Reading a nanobody interface with a Bacteroidota START-like protein

The target is a START-like domain-containing protein from Bacteroidota, possibly one domain of a longer chain: MAAKKQQYQLEFVLSYSSFSALWDMISTPEGLEAWFADKAERTENNAIRFEWGGQQQTANIKNIKTNEYARFHWEDTPEKYFFEFRLAKNELTGELTLIITDFAFPDDMDDEKQLWESCVSNLCRVLGM

The starting binder is a nanobody: QVQLQESGGGLVQAGGSLRVSCAASGRIDSRYTRAWFRQAPGKEREFLAAMGGSGSTSYGDSVRGRFTISRDYAKNSVDLQLDGLRPEDTAVYYCAAGFGFGDRRDANQYRYWGQGTQVTVSS

Residues are numbered sequentially along each chain, not by an antibody scheme. Every structure and binding effect here is predicted by computation, and none is measured.

The starting design reaches the target mainly through CDR2 and CDR3. Binder F99 and F101 meet a hydrophobic patch around target W52 and L115, while binder S54, S58, R104 and R105 engage the acidic helical residues D108 and D111. Binder Q109 and R111 lie by target Q55. Each step makes replacements in the current lead, initially this design, and is compared with it.

Q: What does F99A do in CDR3?

A: Computed binding goes down, and the lead stays. F99 rests against target W52 and L115, and its backbone hydrogen-bonds to Q55. Alanine probably leaves that hydrophobic surface uncovered, though the variant has no reliable pose to inspect.

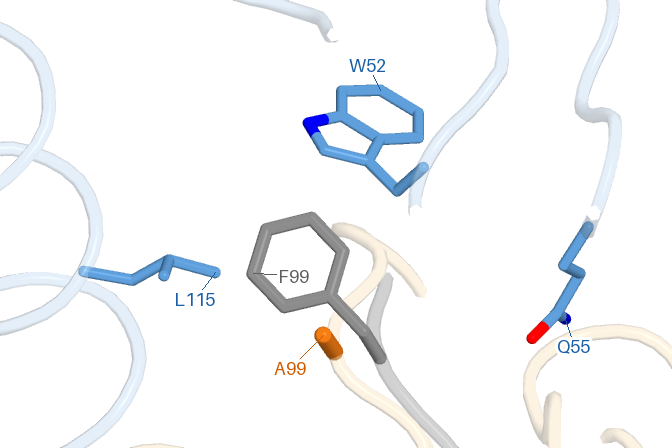
F99A beside target W52, Q55 and L115, with the old side chain gray, the new one orange and target residues blue. Throughout, dashed lines are the polar contacts of just the one model drawn; the text counts only contacts that most of the models share.

Q: How does S58G/F101L, spanning CDR2 and CDR3, fare?

A: The modelled interface deteriorates sharply. S58 hydrogen-bonds to target D108, and F101 nestles among target F36, W52, W74, L115, W116 and C119. The variant gives up both a hydroxyl and an aromatic ring and cannot be placed confidently. Neither replacement can be blamed individually.

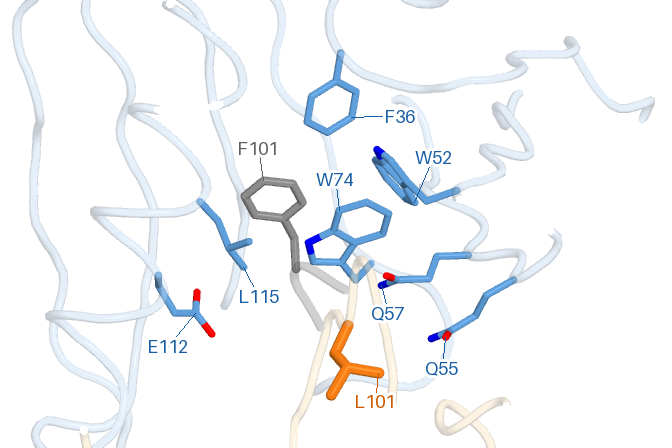
F101L, laid onto the earlier pose, near target F36, W52, W74 and L115.

Q: What follows from S54V in CDR2?

A: Computed binding goes up, and this becomes the current lead. Valine gives up serine's side-chain hydrogen bond to target D111 but keeps the backbone one, and leans against D111 and Q114. Nearby, binder S56 gains a backbone hydrogen bond and close contact with D111. A snugger fit along the helix seems to outweigh the lost hydroxyl.

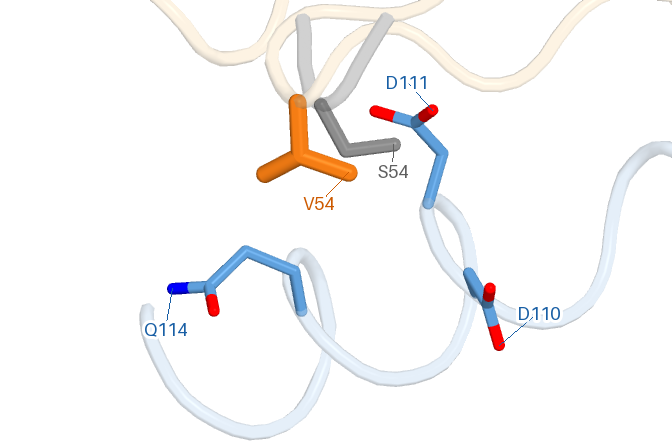
S54V with target D110, D111 and Q114.

Q: What about S56K, in the same loop?

A: It brings a large drop in computed binding, with no dependable pose. S56 hydrogen-bonds to target D111 and the backbone of D107. Lysine's charge suits an acidic surface, but its long chain probably cannot reproduce those short-range bonds.

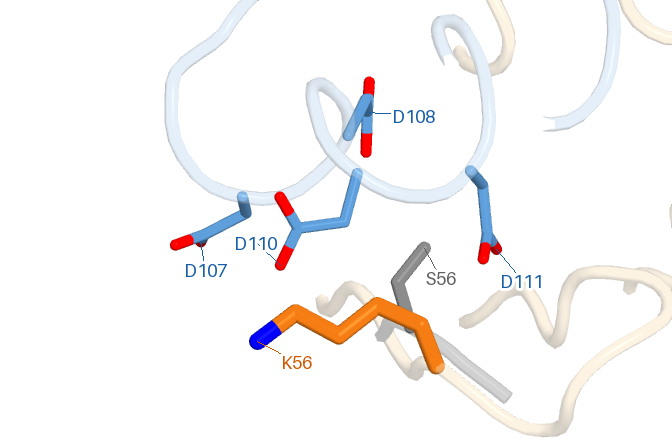
S56K near target D107, D108, D110 and D111.

Q: How does S58N in CDR2 compare?

A: The modelled interface deteriorates greatly, and the placement becomes uncertain. Serine's hydroxyl bonds to target D108. Asparagine can also donate hydrogen bonds, so its extra size or different geometry may be the obstacle.

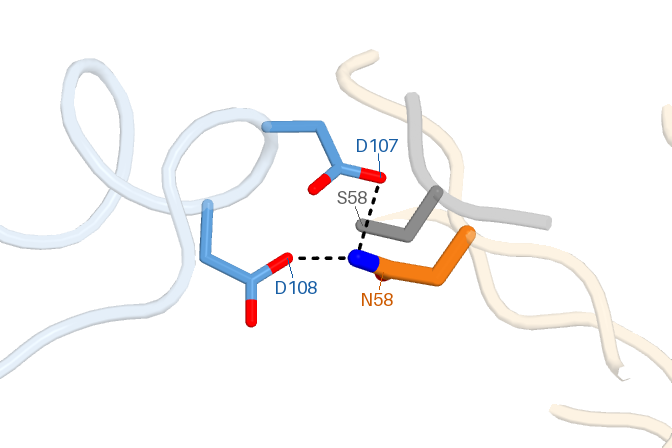
S58N beside target D107 and D108.

Q: What happens with F101I in CDR3?

A: Computed binding falls steeply, leaving no trustworthy pose. Isoleucine is hydrophobic, but it is shorter and branches near the backbone. It probably cannot fill the pocket among target F36, W74 and W116 as the flat ring does.

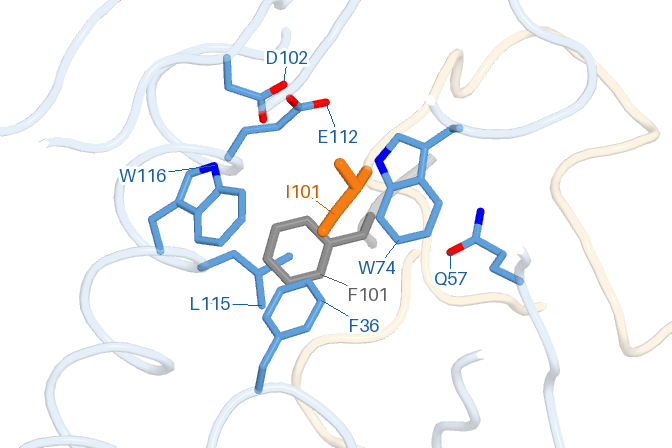
F101I among target F36, W74, L115 and W116.

Q: What is the effect of S56D in CDR2?

A: The modelled interface deteriorates badly, and the binder's position is unresolved. Aspartate cannot donate serine's side-chain hydrogen bonds, and it brings negative charge toward target D107 and D111. Since both charges fare poorly here, a small neutral donor appears to matter.

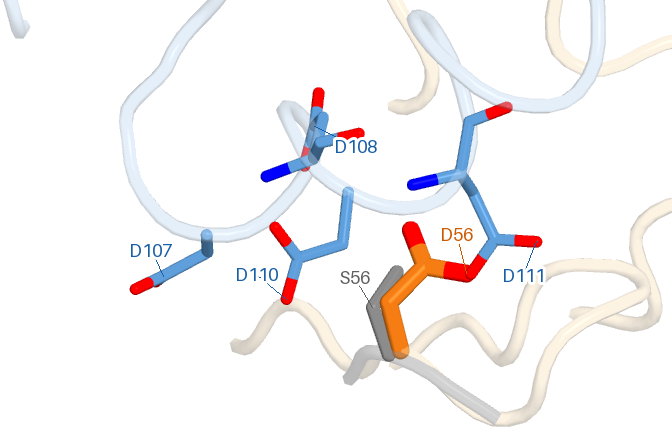
S56D, laid onto the earlier pose, near target D107, D108 and D111.

Q: How does R104Y in CDR3 turn out?

A: Computed binding goes far down. R104 forms salt bridges with target D108 and D111. Neutral tyrosine cannot, which may be why no convincing pose emerges.

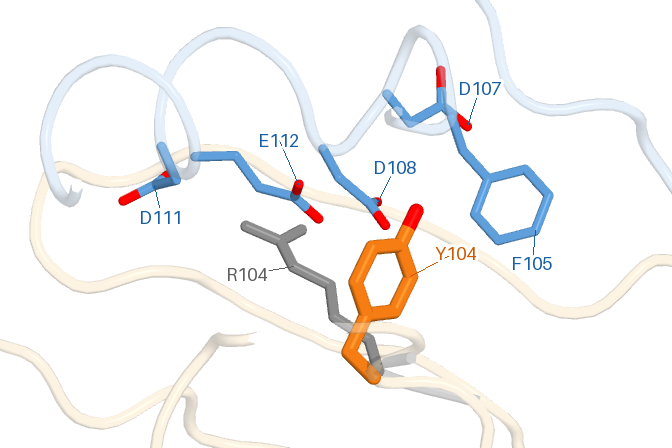
R104Y, laid onto the earlier pose, near target D108, D111 and E112.

Q: What does F99A do now that the lead carries V54?

A: The modelled interface deteriorates, this time by a large margin and again without a reliable pose. F99 still covers target W52 and L115 in the lead, and V54 apparently cannot make up for losing the ring.

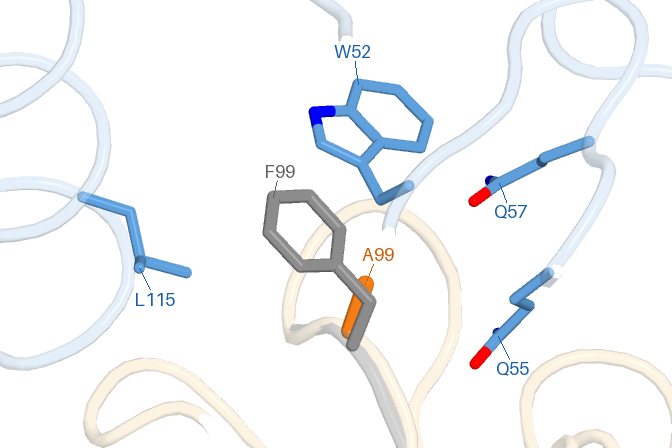
F99A near target W52, Q55, Q57 and L115.

Q: What comes of Q109R in CDR3?

A: The modelled interface improves, so R109 joins V54 in the current lead. The backbone hydrogen bond to target Q55 remains, the bond to Q57 disappears, and binder V54 gains contact with target D110. Added positive charge may suit this acidic target, but R109 makes no salt bridge and its contacts do not explain the gain.

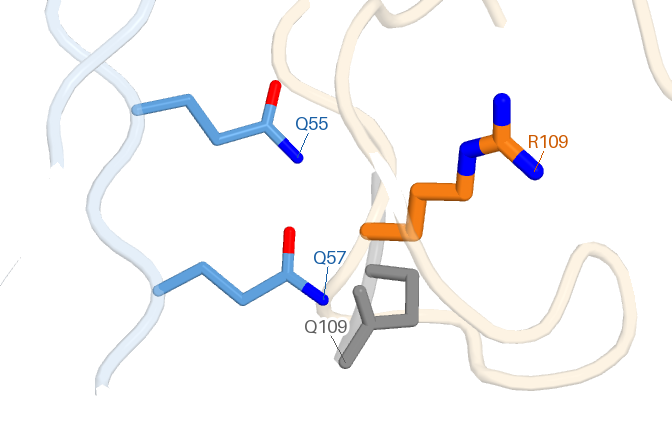
Q109R beside target Q55 and Q57.

Q: How does F101M in CDR3 fare?

A: Computed binding drops heavily, and the pose is uncertain. Flexible methionine lacks the broad face that phenylalanine offers the target's aromatic residues. As with isoleucine, hydrophobicity alone seems insufficient.

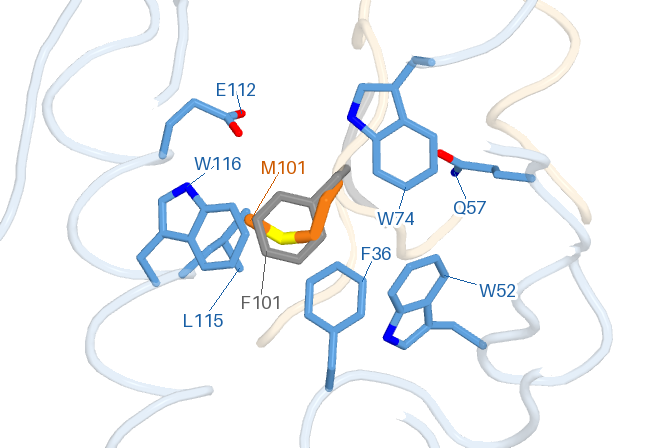
F101M among target F36, W52, W74 and W116.

Q: And R104F, in the same loop?

A: The result is a large fall in computed binding, with no credible placement. Like tyrosine, phenylalanine supplies bulk without charge, presumably leaving target D108 and D111 without their salt-bridge partner.

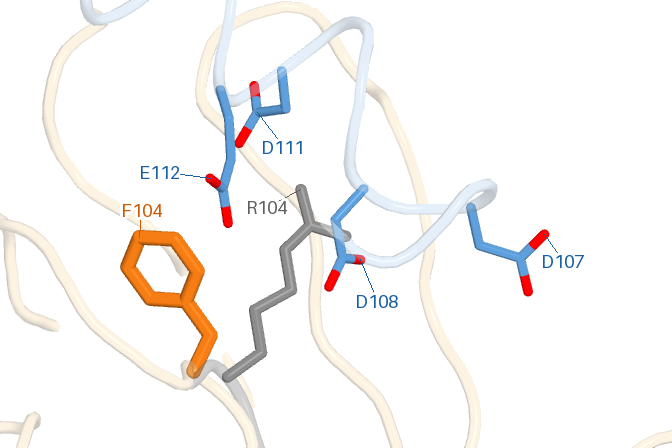
R104F near target D107, D108, D111 and E112.

Q: What does F99S do in CDR3?

A: The modelled interface deteriorates. In this lead F99 lies against target W52, whereas serine hydrogen-bonds to Q57 and, through its backbone, Q55. Binder R31 gains contact with W52 and a salt bridge to target D38, but binder D29 also nears that like charge. CDR2 loses its G53 bond to target D111 and its V54 contact with D110. As with alanine, losing the ring seems to unsettle the wider fit.

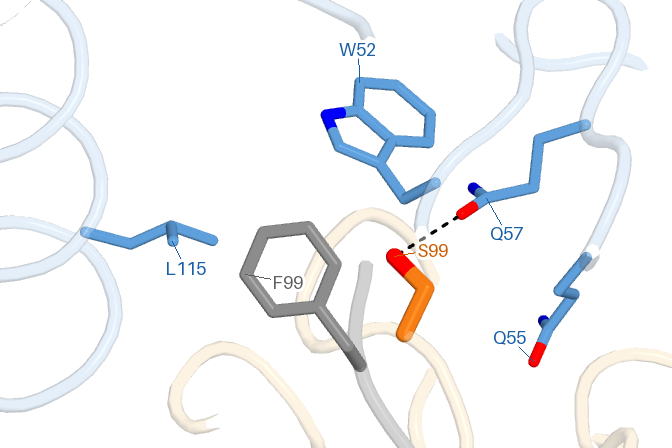
F99S with target W52, Q55, Q57 and L115.

Q: What is the outcome of G98F/R111G, both in CDR3?

A: Computed binding goes up, and both replacements enter the current lead. Each position only grazes target Q55 before and after, and R111's faint contact with target G53 and G54 vanishes. Binder R109 gains a hydrogen bond to Q57, while R31 leaves target L115 and F101 leaves W52. The loop may settle differently, but the contacts give no clear explanation, and neither replacement can take the credit alone.

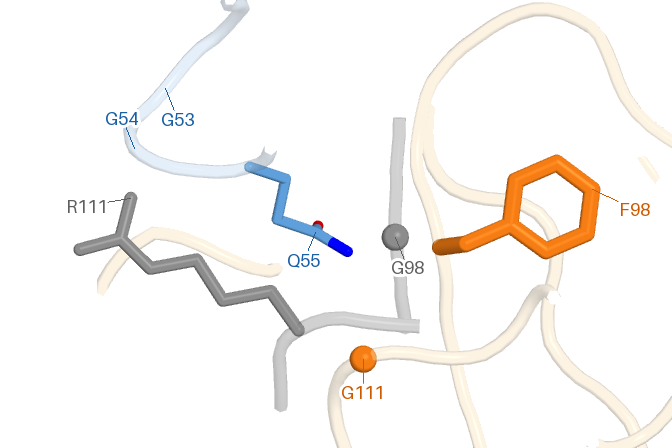
G98F/R111G near target G53, G54 and Q55.

Q: How does R104N in CDR3 compare?

A: Computed binding goes down sharply. Asparagine still touches target D108 and hydrogen-bonds to it, but the salt bridges to D108 and D111 are gone. Together with the aromatic variants, this suggests that the position needs arginine's charge and reach.

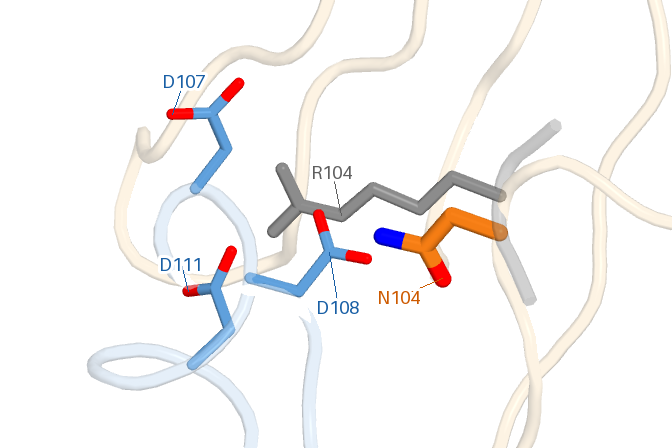
R104N beside target D107, D108 and D111.

The best design overall carries S54V/G98F/Q109R/R111G. Its interface is confidently modelled, and its computed binding is far above the start's: QVQLQESGGGLVQAGGSLRVSCAASGRIDSRYTRAWFRQAPGKEREFLAAMGGVGSTSYGDSVRGRFTISRDYAKNSVDLQLDGLRPEDTAVYYCAAFFGFGDRRDANRYGYWGQGTQVTVSS

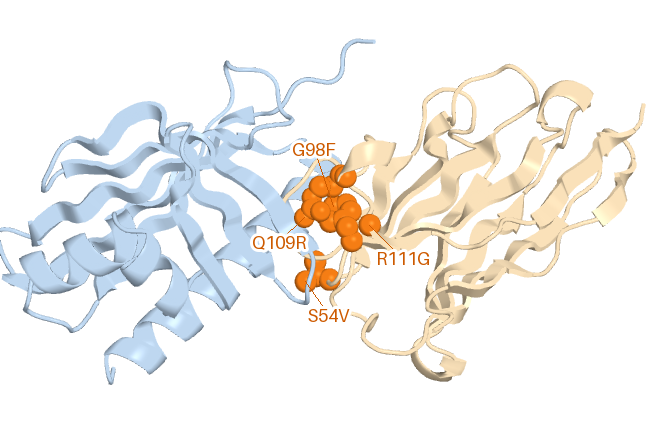
The final complex, with the target pale blue, the binder pale orange and side chains that differ from the start as orange spheres.

Against this target, the predictions favor aromatic rings on the hydrophobic patch: binder F101 among target F36, W74, L115, W116 and C119, and F99 against W52. Along the acidic helix they favor R104 bridging D108 and D111, small serine donors at 56 and 58, and valine at 54. Binder R105 also pairs with D108, though it is never varied. Near target Q55 and Q57 there is more freedom, with R109 favored and F98 and G111 supported only as a pair. The predictions argue against shrinking 99, putting aliphatic side chains at 101, neutralizing 104, charging 56 or enlarging 58.